User: What chemical problem does this site on a GNAT family N-acetyltransferase from an Alphaproteobacteria bacterium pose for a 69-residue minibinder?

Target: MMATLIRRATADDAARIGAIARAAYAKYVSRIGREPAPMVADFAGHIAAEHVVVVKTAGVVDGYMVAWAETDAYFVDNIAVGPARQGRGLGRKLMAHAADEAKRRHLPAIRLYTNAAMTENLSMYAHMEFIETHRVVEKGFARVYMRWTVPAGEK

Starting binder: SRRLVARFHGASVADTNRLFVRLARLARRAAARGERRIDPEALASLNEEFRLESGRPGARVDAEVRDDD

Backbone model:
């Protein structure tokens, strides 16, 4: 069993990341009535800005996370694991990386949103102890904002 | 960009998610017509449909436009 590796994405990863995003989010198109933002995102731009990490198993990129620091939280813009690799804890490993980044940067929280139609994601984040903060329609999307607070003993 | 802050009352999580997706579609149609606000009659119709589907007389969404330029 090969260890899971998380590393910063490079320009060579952009096509694979885009393919993962399209595969992972495709099932939501009918629920939402349009392509979710990650399916059309500028991953090359995010990679150049150093916003992207990938998770690899046995040398293969199986998932990614787009995230960056904001004033009061580490913001996770989107996260996906290829459908064939889902259910193996890779999403939790990427989110654990985000928690480590929040702690390293002395940020009090992780903040994210997901679409209300992405019920699998809502359930997963709730099990990770994210708490819903508010709901807002932005760019025609039904976005549910959630926050995970860094525990006081882990500063 | 335009933000529509939504507050939900009297509904299960699953019902709230479905109503919220429908609200977003209504807001998108309004924006395509150049409108800042959802038509109050369209919102009332959405809430009536939601109340009937949920079976909960207090179920509804309140929506408020906020600009974030």
């Amino acid at each position: 069993m090969m260890a899971t590796l998380i590393r910063r994405a490079t320009a060579d990863d952009a096509a694979r990341i885009g393919a993962i995003a399209r595969a992972a989010y495709a099932k939501y198109v009918s629920r939402i009535g349009r392509e979710p933002a990650p399916m059309v995102a500028d991953f090359a731009g995010h990679i150049a800005a150093e916003h992207v990490v990938v998770v690899k198993t046995a040398g293969v990129v199986d998932g990614y996370m787009v995230a960056w620091a904001e004033t009061d939280a580490y913001f996770v813009d989107n996260i996906a694991v290829g459908p064939a690799r889902q259910g193996r804890g890779l999403g939790r490993k990427l989110m654990a990386h985000a928690a480590d980044e929040a702690k390293r940067r002395h940020l009090p929280a992780i903040r994210l949103y997901t679409n209300a139609a992405m019920t699998e994601n809502l359930s997963m984040y709730a099990h990770m102890e994210f708490i819903e903060t508010h709901r807002v329609v932005e760019k025609g999307f039904a976005r549910v904002y959630m926050r995970w607070t860094v525990p006081a003993g882990e500063k | 960009s335009r933000r529509l802050v939504a507050r939900f009352h009297g509904a299960s999580v699953a019902d709230t998610n479905r109503l919220f997706v429908r609200l977003a579609r209504l807001a998108r149609r309004a924006a395509a017509r150049g409108e800042r606000r959802i038509d109050p009659e369209a919102l009332a119709s959405l809430n009536e449909e939601f109340r009937l589907e949920s079976g909960r007389p207090g179920a509804r969404v309140d929506a408020e436009v906020r600009d974030d330029d």

Expert: The site mixes an exposed strand edge, small hydrophobic side chains and charged groups, so a binder must satisfy backbone hydrogen bonds and cover nonpolar surface without stranding a charge. The binder's first strand pairs with the target's Arg135 and Val137, while its first helix lies across that strand and neighbouring loops. All structures and changes in binding here are computed, not measured.

User: What does Thr16Leu + Asn17Asp do in the binder's first helix?

Expert: Predicted affinity falls sharply. Originally, Thr16 rests against the target's Arg135, while Asn17 hydrogen-bonds to it and touches target Ala116. The variant has no reliable docked structure, so its contacts cannot explain the loss. The starting design remains the parent.

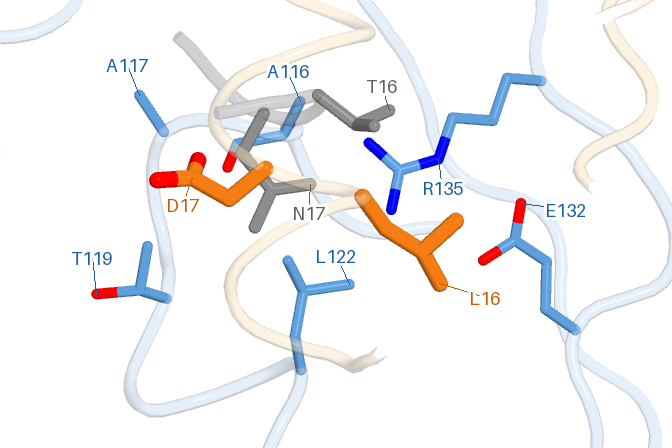
Thr16Leu + Asn17Asp near target Ala116 and Arg135, with old side chains gray, new ones orange and target residues blue. In every panel, a dashed line is a polar contact in that particular model; the text counts only contacts that most of the models share.

User: And Thr16His + Arg25Glu?

Expert: This is predicted to be strongly deleterious. Glutamate cannot donate the hydrogen bond that Arg25 gives to the backbone of target Arg31, and histidine adds bulk beside target Arg135. Either might matter, but the variant's placement is too uncertain to tell.

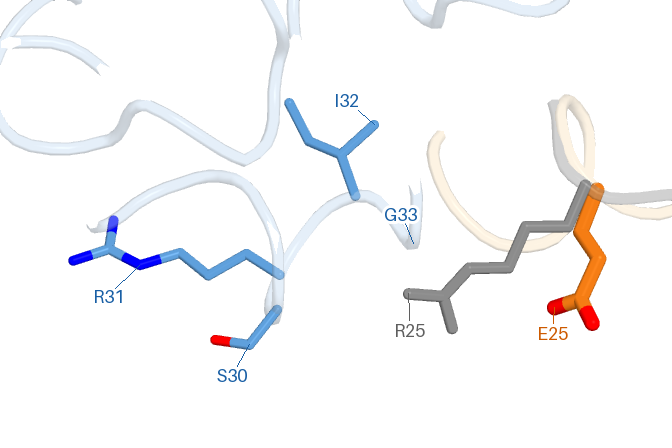
Arg25Glu beside target Arg31 and Ile32.

User: What about Phe8Met + Thr16Leu?

Expert: The pair is expected to hurt badly. Both original residues lean on target Arg135, and again no dependable complex emerges. Thr16Leu recurs, but never alone, so it cannot take the blame.

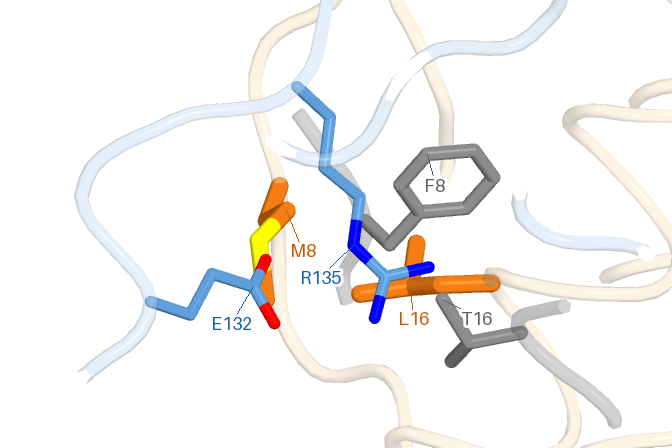
Phe8Met + Thr16Leu near target Glu132 and Arg135.

User: How does Leu4Phe + Thr16Ser fare?

Expert: It is predicted to bind better and becomes the parent. Phe4 keeps leucine's backbone hydrogen bond and packing with target Val137, while Ser16 only grazes target Arg135. The ring may cover the valine better, or serine may leave the arginine more room; the two effects are not separated.

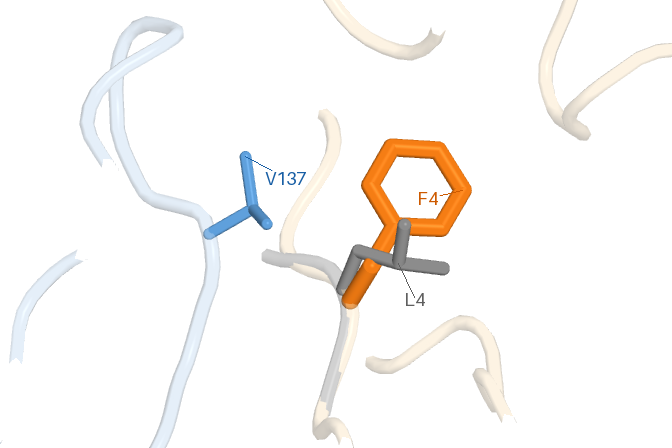
Leu4Phe beside target Val137.

User: What of Val13Arg + Gly58Val, in the first helix and a loop?

Expert: Predicted affinity drops steeply, so the parent stays. Val13 has no lasting target contact, whereas Arg13 brings positive charge near target Arg135. Position 58 stays off the interface, though valine could strain a loop that relies on glycine's flexibility.

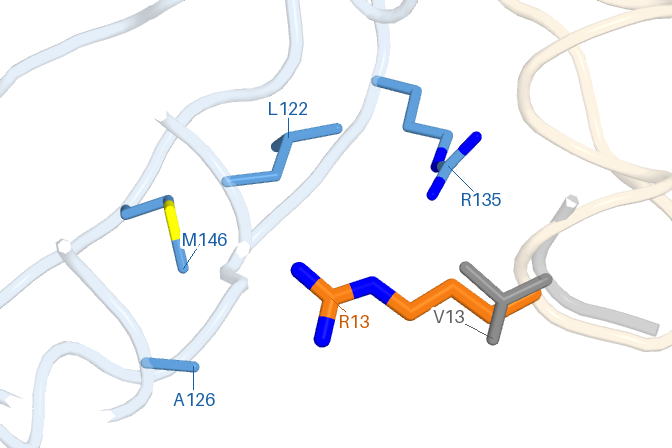
Val13Arg near target Leu122 and Arg135.

User: And Phe4Leu + Phe8Leu, both in the first strand?

Expert: This is predicted to bind far worse. The rings that lie against target Val137 and Arg135 are gone, and no trustworthy arrangement is found. Since the starting design docks with Leu4, suspicion falls more on losing Phe8.

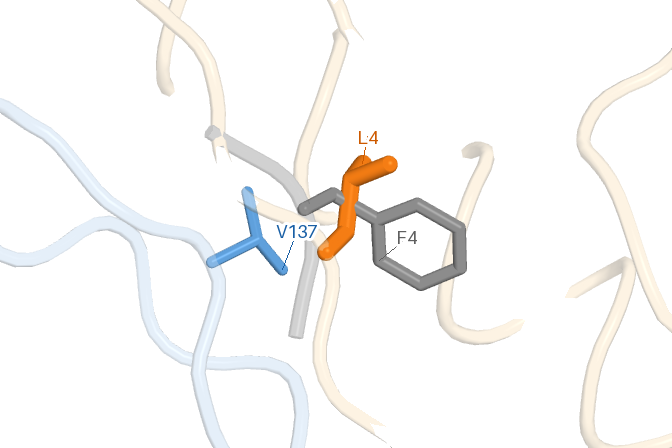
Phe4Leu beside target Val137.

User: What happens with Val13Arg + Ala63Val?

Expert: This is predicted to be beneficial, and both are carried forward. Arg13 still sits near target Arg135 but now forms a salt bridge with target Glu132, which may offset the repulsion. Position 63, in the second strand, stays off the target, though valine generally suits strands. Arg13's opposite outcomes suggest that its accompanying substitution matters.

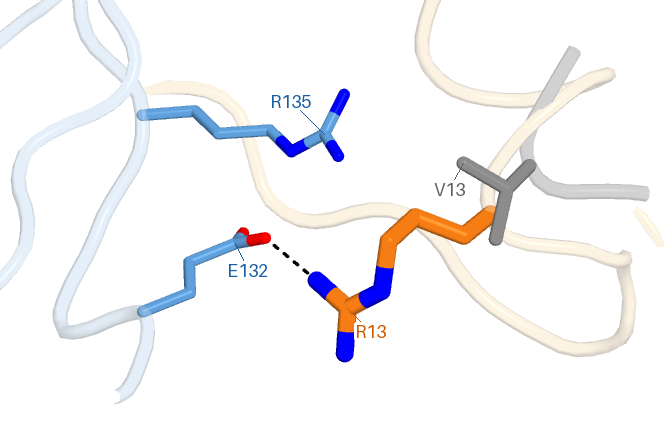
Val13Arg near target Glu132 and Arg135.

User: What about Ala27Met + Arg28Phe, further along the helix?

Expert: They are expected to hurt considerably. Met27 touches target Val137 as alanine does. Phe28 still contacts target Arg34 and Gly140, but cannot make Arg28's hydrogen bonds to the backbone of target Ile32 and Gly140. Binder Arg3 also loses its salt bridge with target Glu138. These losses may outweigh removing a positive charge near Arg34.

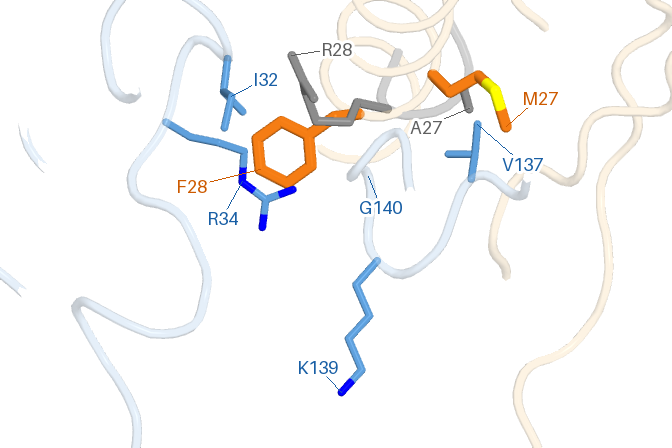
Ala27Met + Arg28Phe near target Ile32, Arg34, Val137 and Gly140.

User: And Asn17Gln + Arg25Gln?

Expert: Predicted affinity falls a long way. Gln17 loses asparagine's hydrogen bond to target Arg135 and contact with target Ala116. The binder's hydrogen bonds from positions 25 and 28 to the backbone of target Arg31 and Ile32 also disappear. Reach seems to matter as well as polarity.

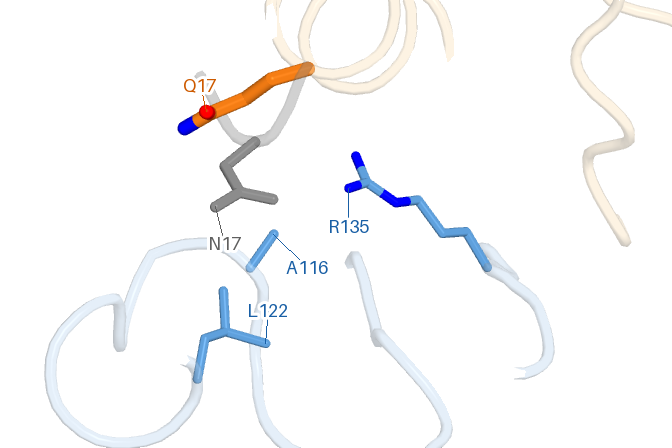
Asn17Gln near target Ala116 and Arg135.

User: How does Phe8Gln + Arg28Lys do?

Expert: It is predicted to be highly deleterious. Gln8 only brushes target Arg135, and binder Phe4 stops packing against target Val137. Lys28 loses arginine's hydrogen bonds and packing yet remains near target Arg34, apparently keeping the repulsion without the compensation.

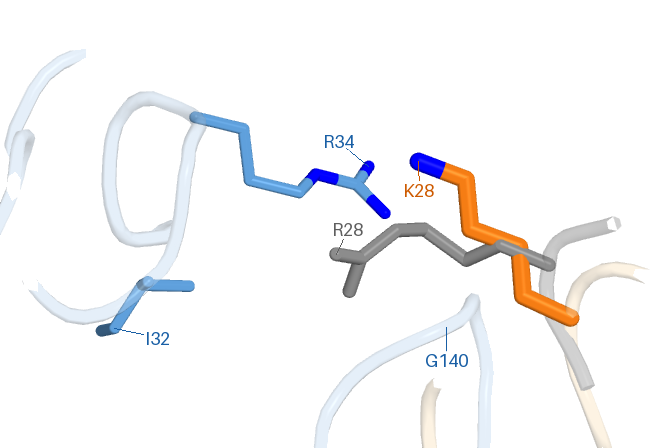
Arg28Lys near target Ile32, Arg34 and Gly140.

User: What about Leu19Phe + Glu49Leu, in the first and second helices?

Expert: Predicted affinity rises, making this the new parent. Neither position consistently touches the target before or after, so contacts do not explain the gain. Better packing within the binder is one possibility.

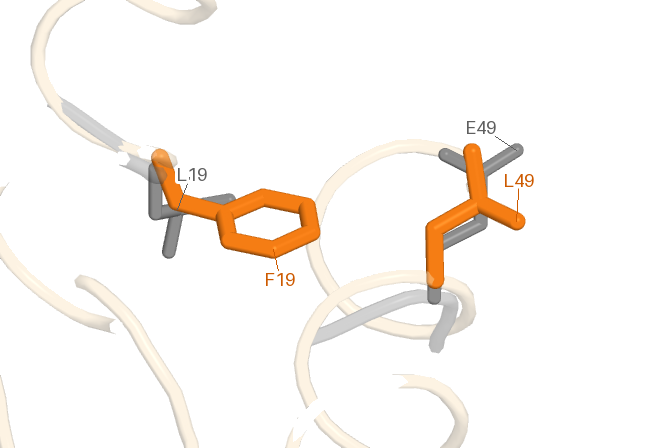
Leu19Phe + Glu49Leu, with no target residue close enough to draw.

User: And Asn17Ser + Phe20Leu?

Expert: This is predicted to bind worse, and the parent stays. Ser17 preserves asparagine's contacts, including the hydrogen bond to target Arg135. Leu20 still meets target Ala116, Arg135 through Val137, and Ala142, but misses Arg143 and Val144, which phenylalanine reaches. That reduced coverage is the likelier cause.

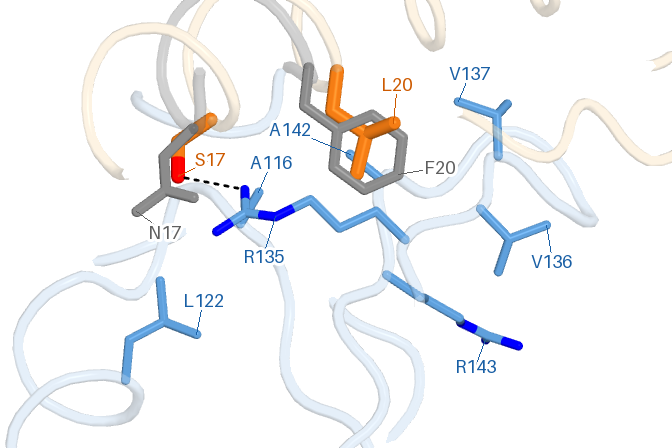
Asn17Ser + Phe20Leu near target Ala116, Arg135, Val137 and Ala142.

User: What does Val21Trp + Ala24His do?

Expert: It is expected to hurt greatly. Both keep their old contacts, while Trp21 adds target Ala142 and His24 hydrogen-bonds to the backbone of target Gly140. However, binder Phe20 loses target Val144, and binder Asn17 loses target Ala116. The larger side chains may push the helix out of position.

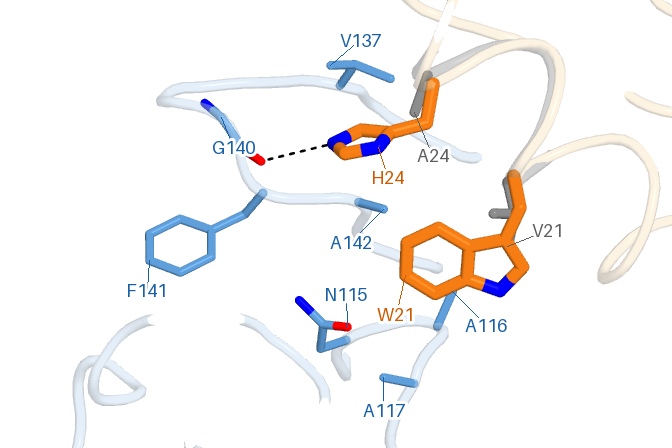
Val21Trp + Ala24His near target Ala116, Gly140 and Ala142, with the old binder laid onto the new pose.

User: What about Arg3Lys + Phe8Lys?

Expert: Predicted binding is much weaker. Lys3 preserves the packing and salt bridge with target Glu138, but Lys8 no longer contacts target Arg135, and binder Phe20 loses target Val144. Position 8 is the likelier problem, since an aromatic ring can lie against arginine while lysine repels it.

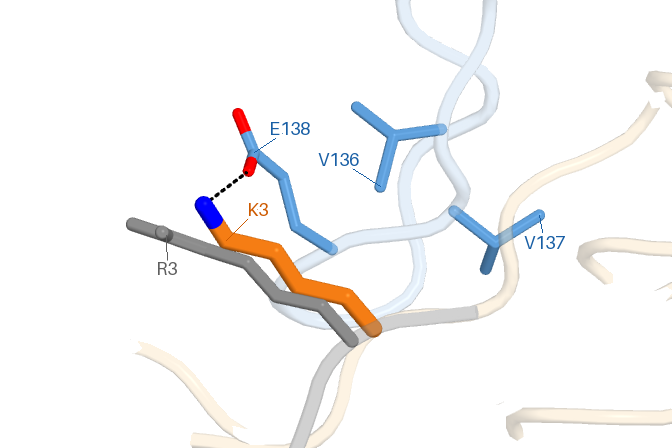
Arg3Lys near target Val136 and Glu138.

User: And Phe8Glu + Phe20Trp?

Expert: The combination is predicted to be severely deleterious. Despite its opposite charge, Glu8 hardly meets target Arg135. Trp20 loses target Ala116 and Ala142 through Val144, suggesting a poor fit. Binder Ser16 gains a hydrogen bond to target Arg135, but binder Ala6 loses its backbone bond to that residue.

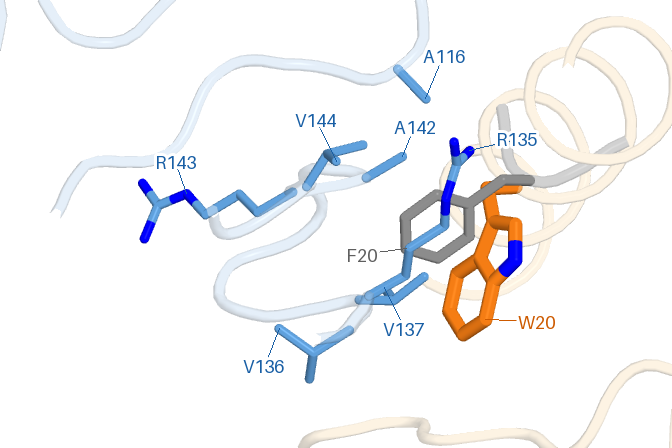
Phe20Trp near target Ala116, Val137, Ala142 and Val144.

User: How does Ala6Asp + Arg13Lys compare?

Expert: It is predicted to bind far worse. Lys13 retains the salt bridge with target Glu132. Asp6, however, loses the backbone hydrogen bond to target Arg135, and binder Phe8 comes off that arginine too. Aspartate generally suits strands poorly and may disrupt the pairing.

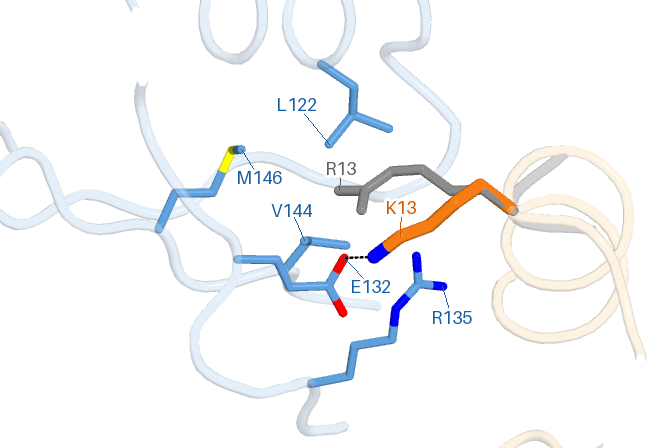
Arg13Lys near target Glu132 and Arg135.

User: What of Phe4Glu + Ser16Tyr?

Expert: Predicted affinity falls heavily. Glutamate replaces a ring against the nonpolar target Val137, and tyrosine adds bulk where serine skims target Arg135. Both could be mismatches, but there is no credible complex to inspect.

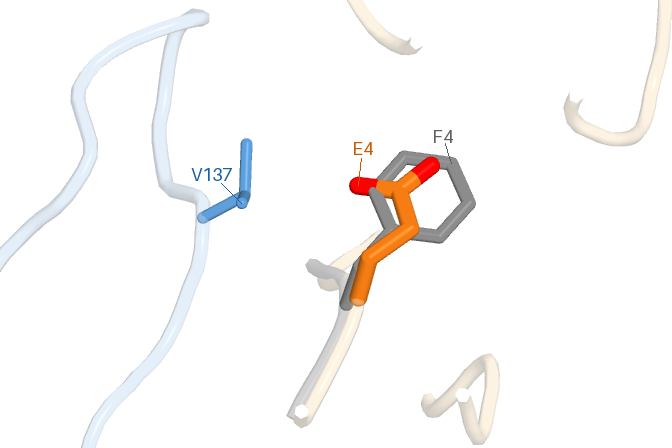
Phe4Glu beside target Val137.

User: And Phe20Trp + Ala24Leu?

Expert: These are expected to hurt substantially. Phe20 and Ala24 both sit against target Val137 and Ala142, so enlarging them may overcrowd that surface. The variant cannot be placed reliably, leaving this an inference.

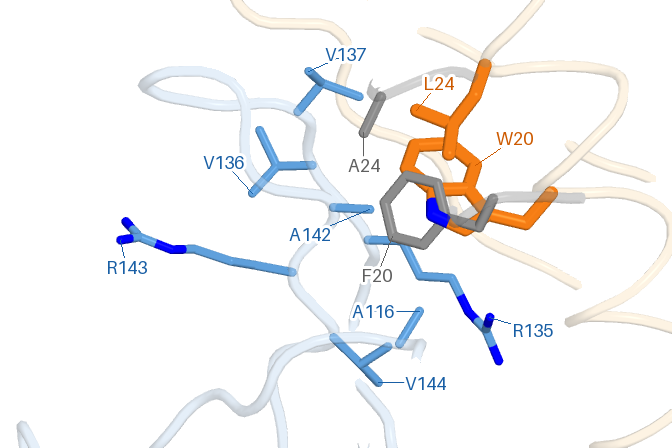
Phe20Trp + Ala24Leu near target Val137 and Ala142.

User: Which design comes out best overall?

Expert: The parent carrying Leu4Phe + Val13Arg + Thr16Ser + Leu19Phe + Glu49Leu + Ala63Val. It is predicted to bind far better than the starting design, with a confidently modelled interface.

Final binder: SRRFVARFHGASRADSNRFFVRLARLARRAAARGERRIDPEALASLNELFRLESGRPGARVDVEVRDDD

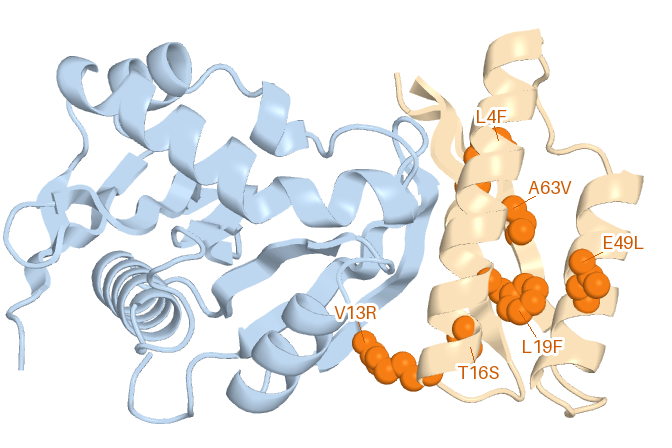
The final complex, with the target pale blue, the binder pale orange and side chains that differ from the start as orange spheres.

User: What does this target want from a binder?

Expert: The predictions favor a strand paired through binder positions 4 and 6 with target Val137 and Arg135, with phenylalanine at 4 and 8 covering those side chains. In the helix, they favor Phe20 spanning the patch from target Ala116 to Val144, modest nonpolar residues at 21, 24 and 27, a small residue at 16 and a short hydrogen-bonding one at 17.

Around this core, they favor positive residues at binder positions 3 and 13 facing target Glu138 and Glu132, and arginines at 25 and 28 within reach of the target's backbone.

They disfavor losing Phe8, putting acidic residues at 4 or 6, resizing Phe20, or adding bulk at 16 or 24. Because every variant combines substitutions, each single-position preference remains an inference.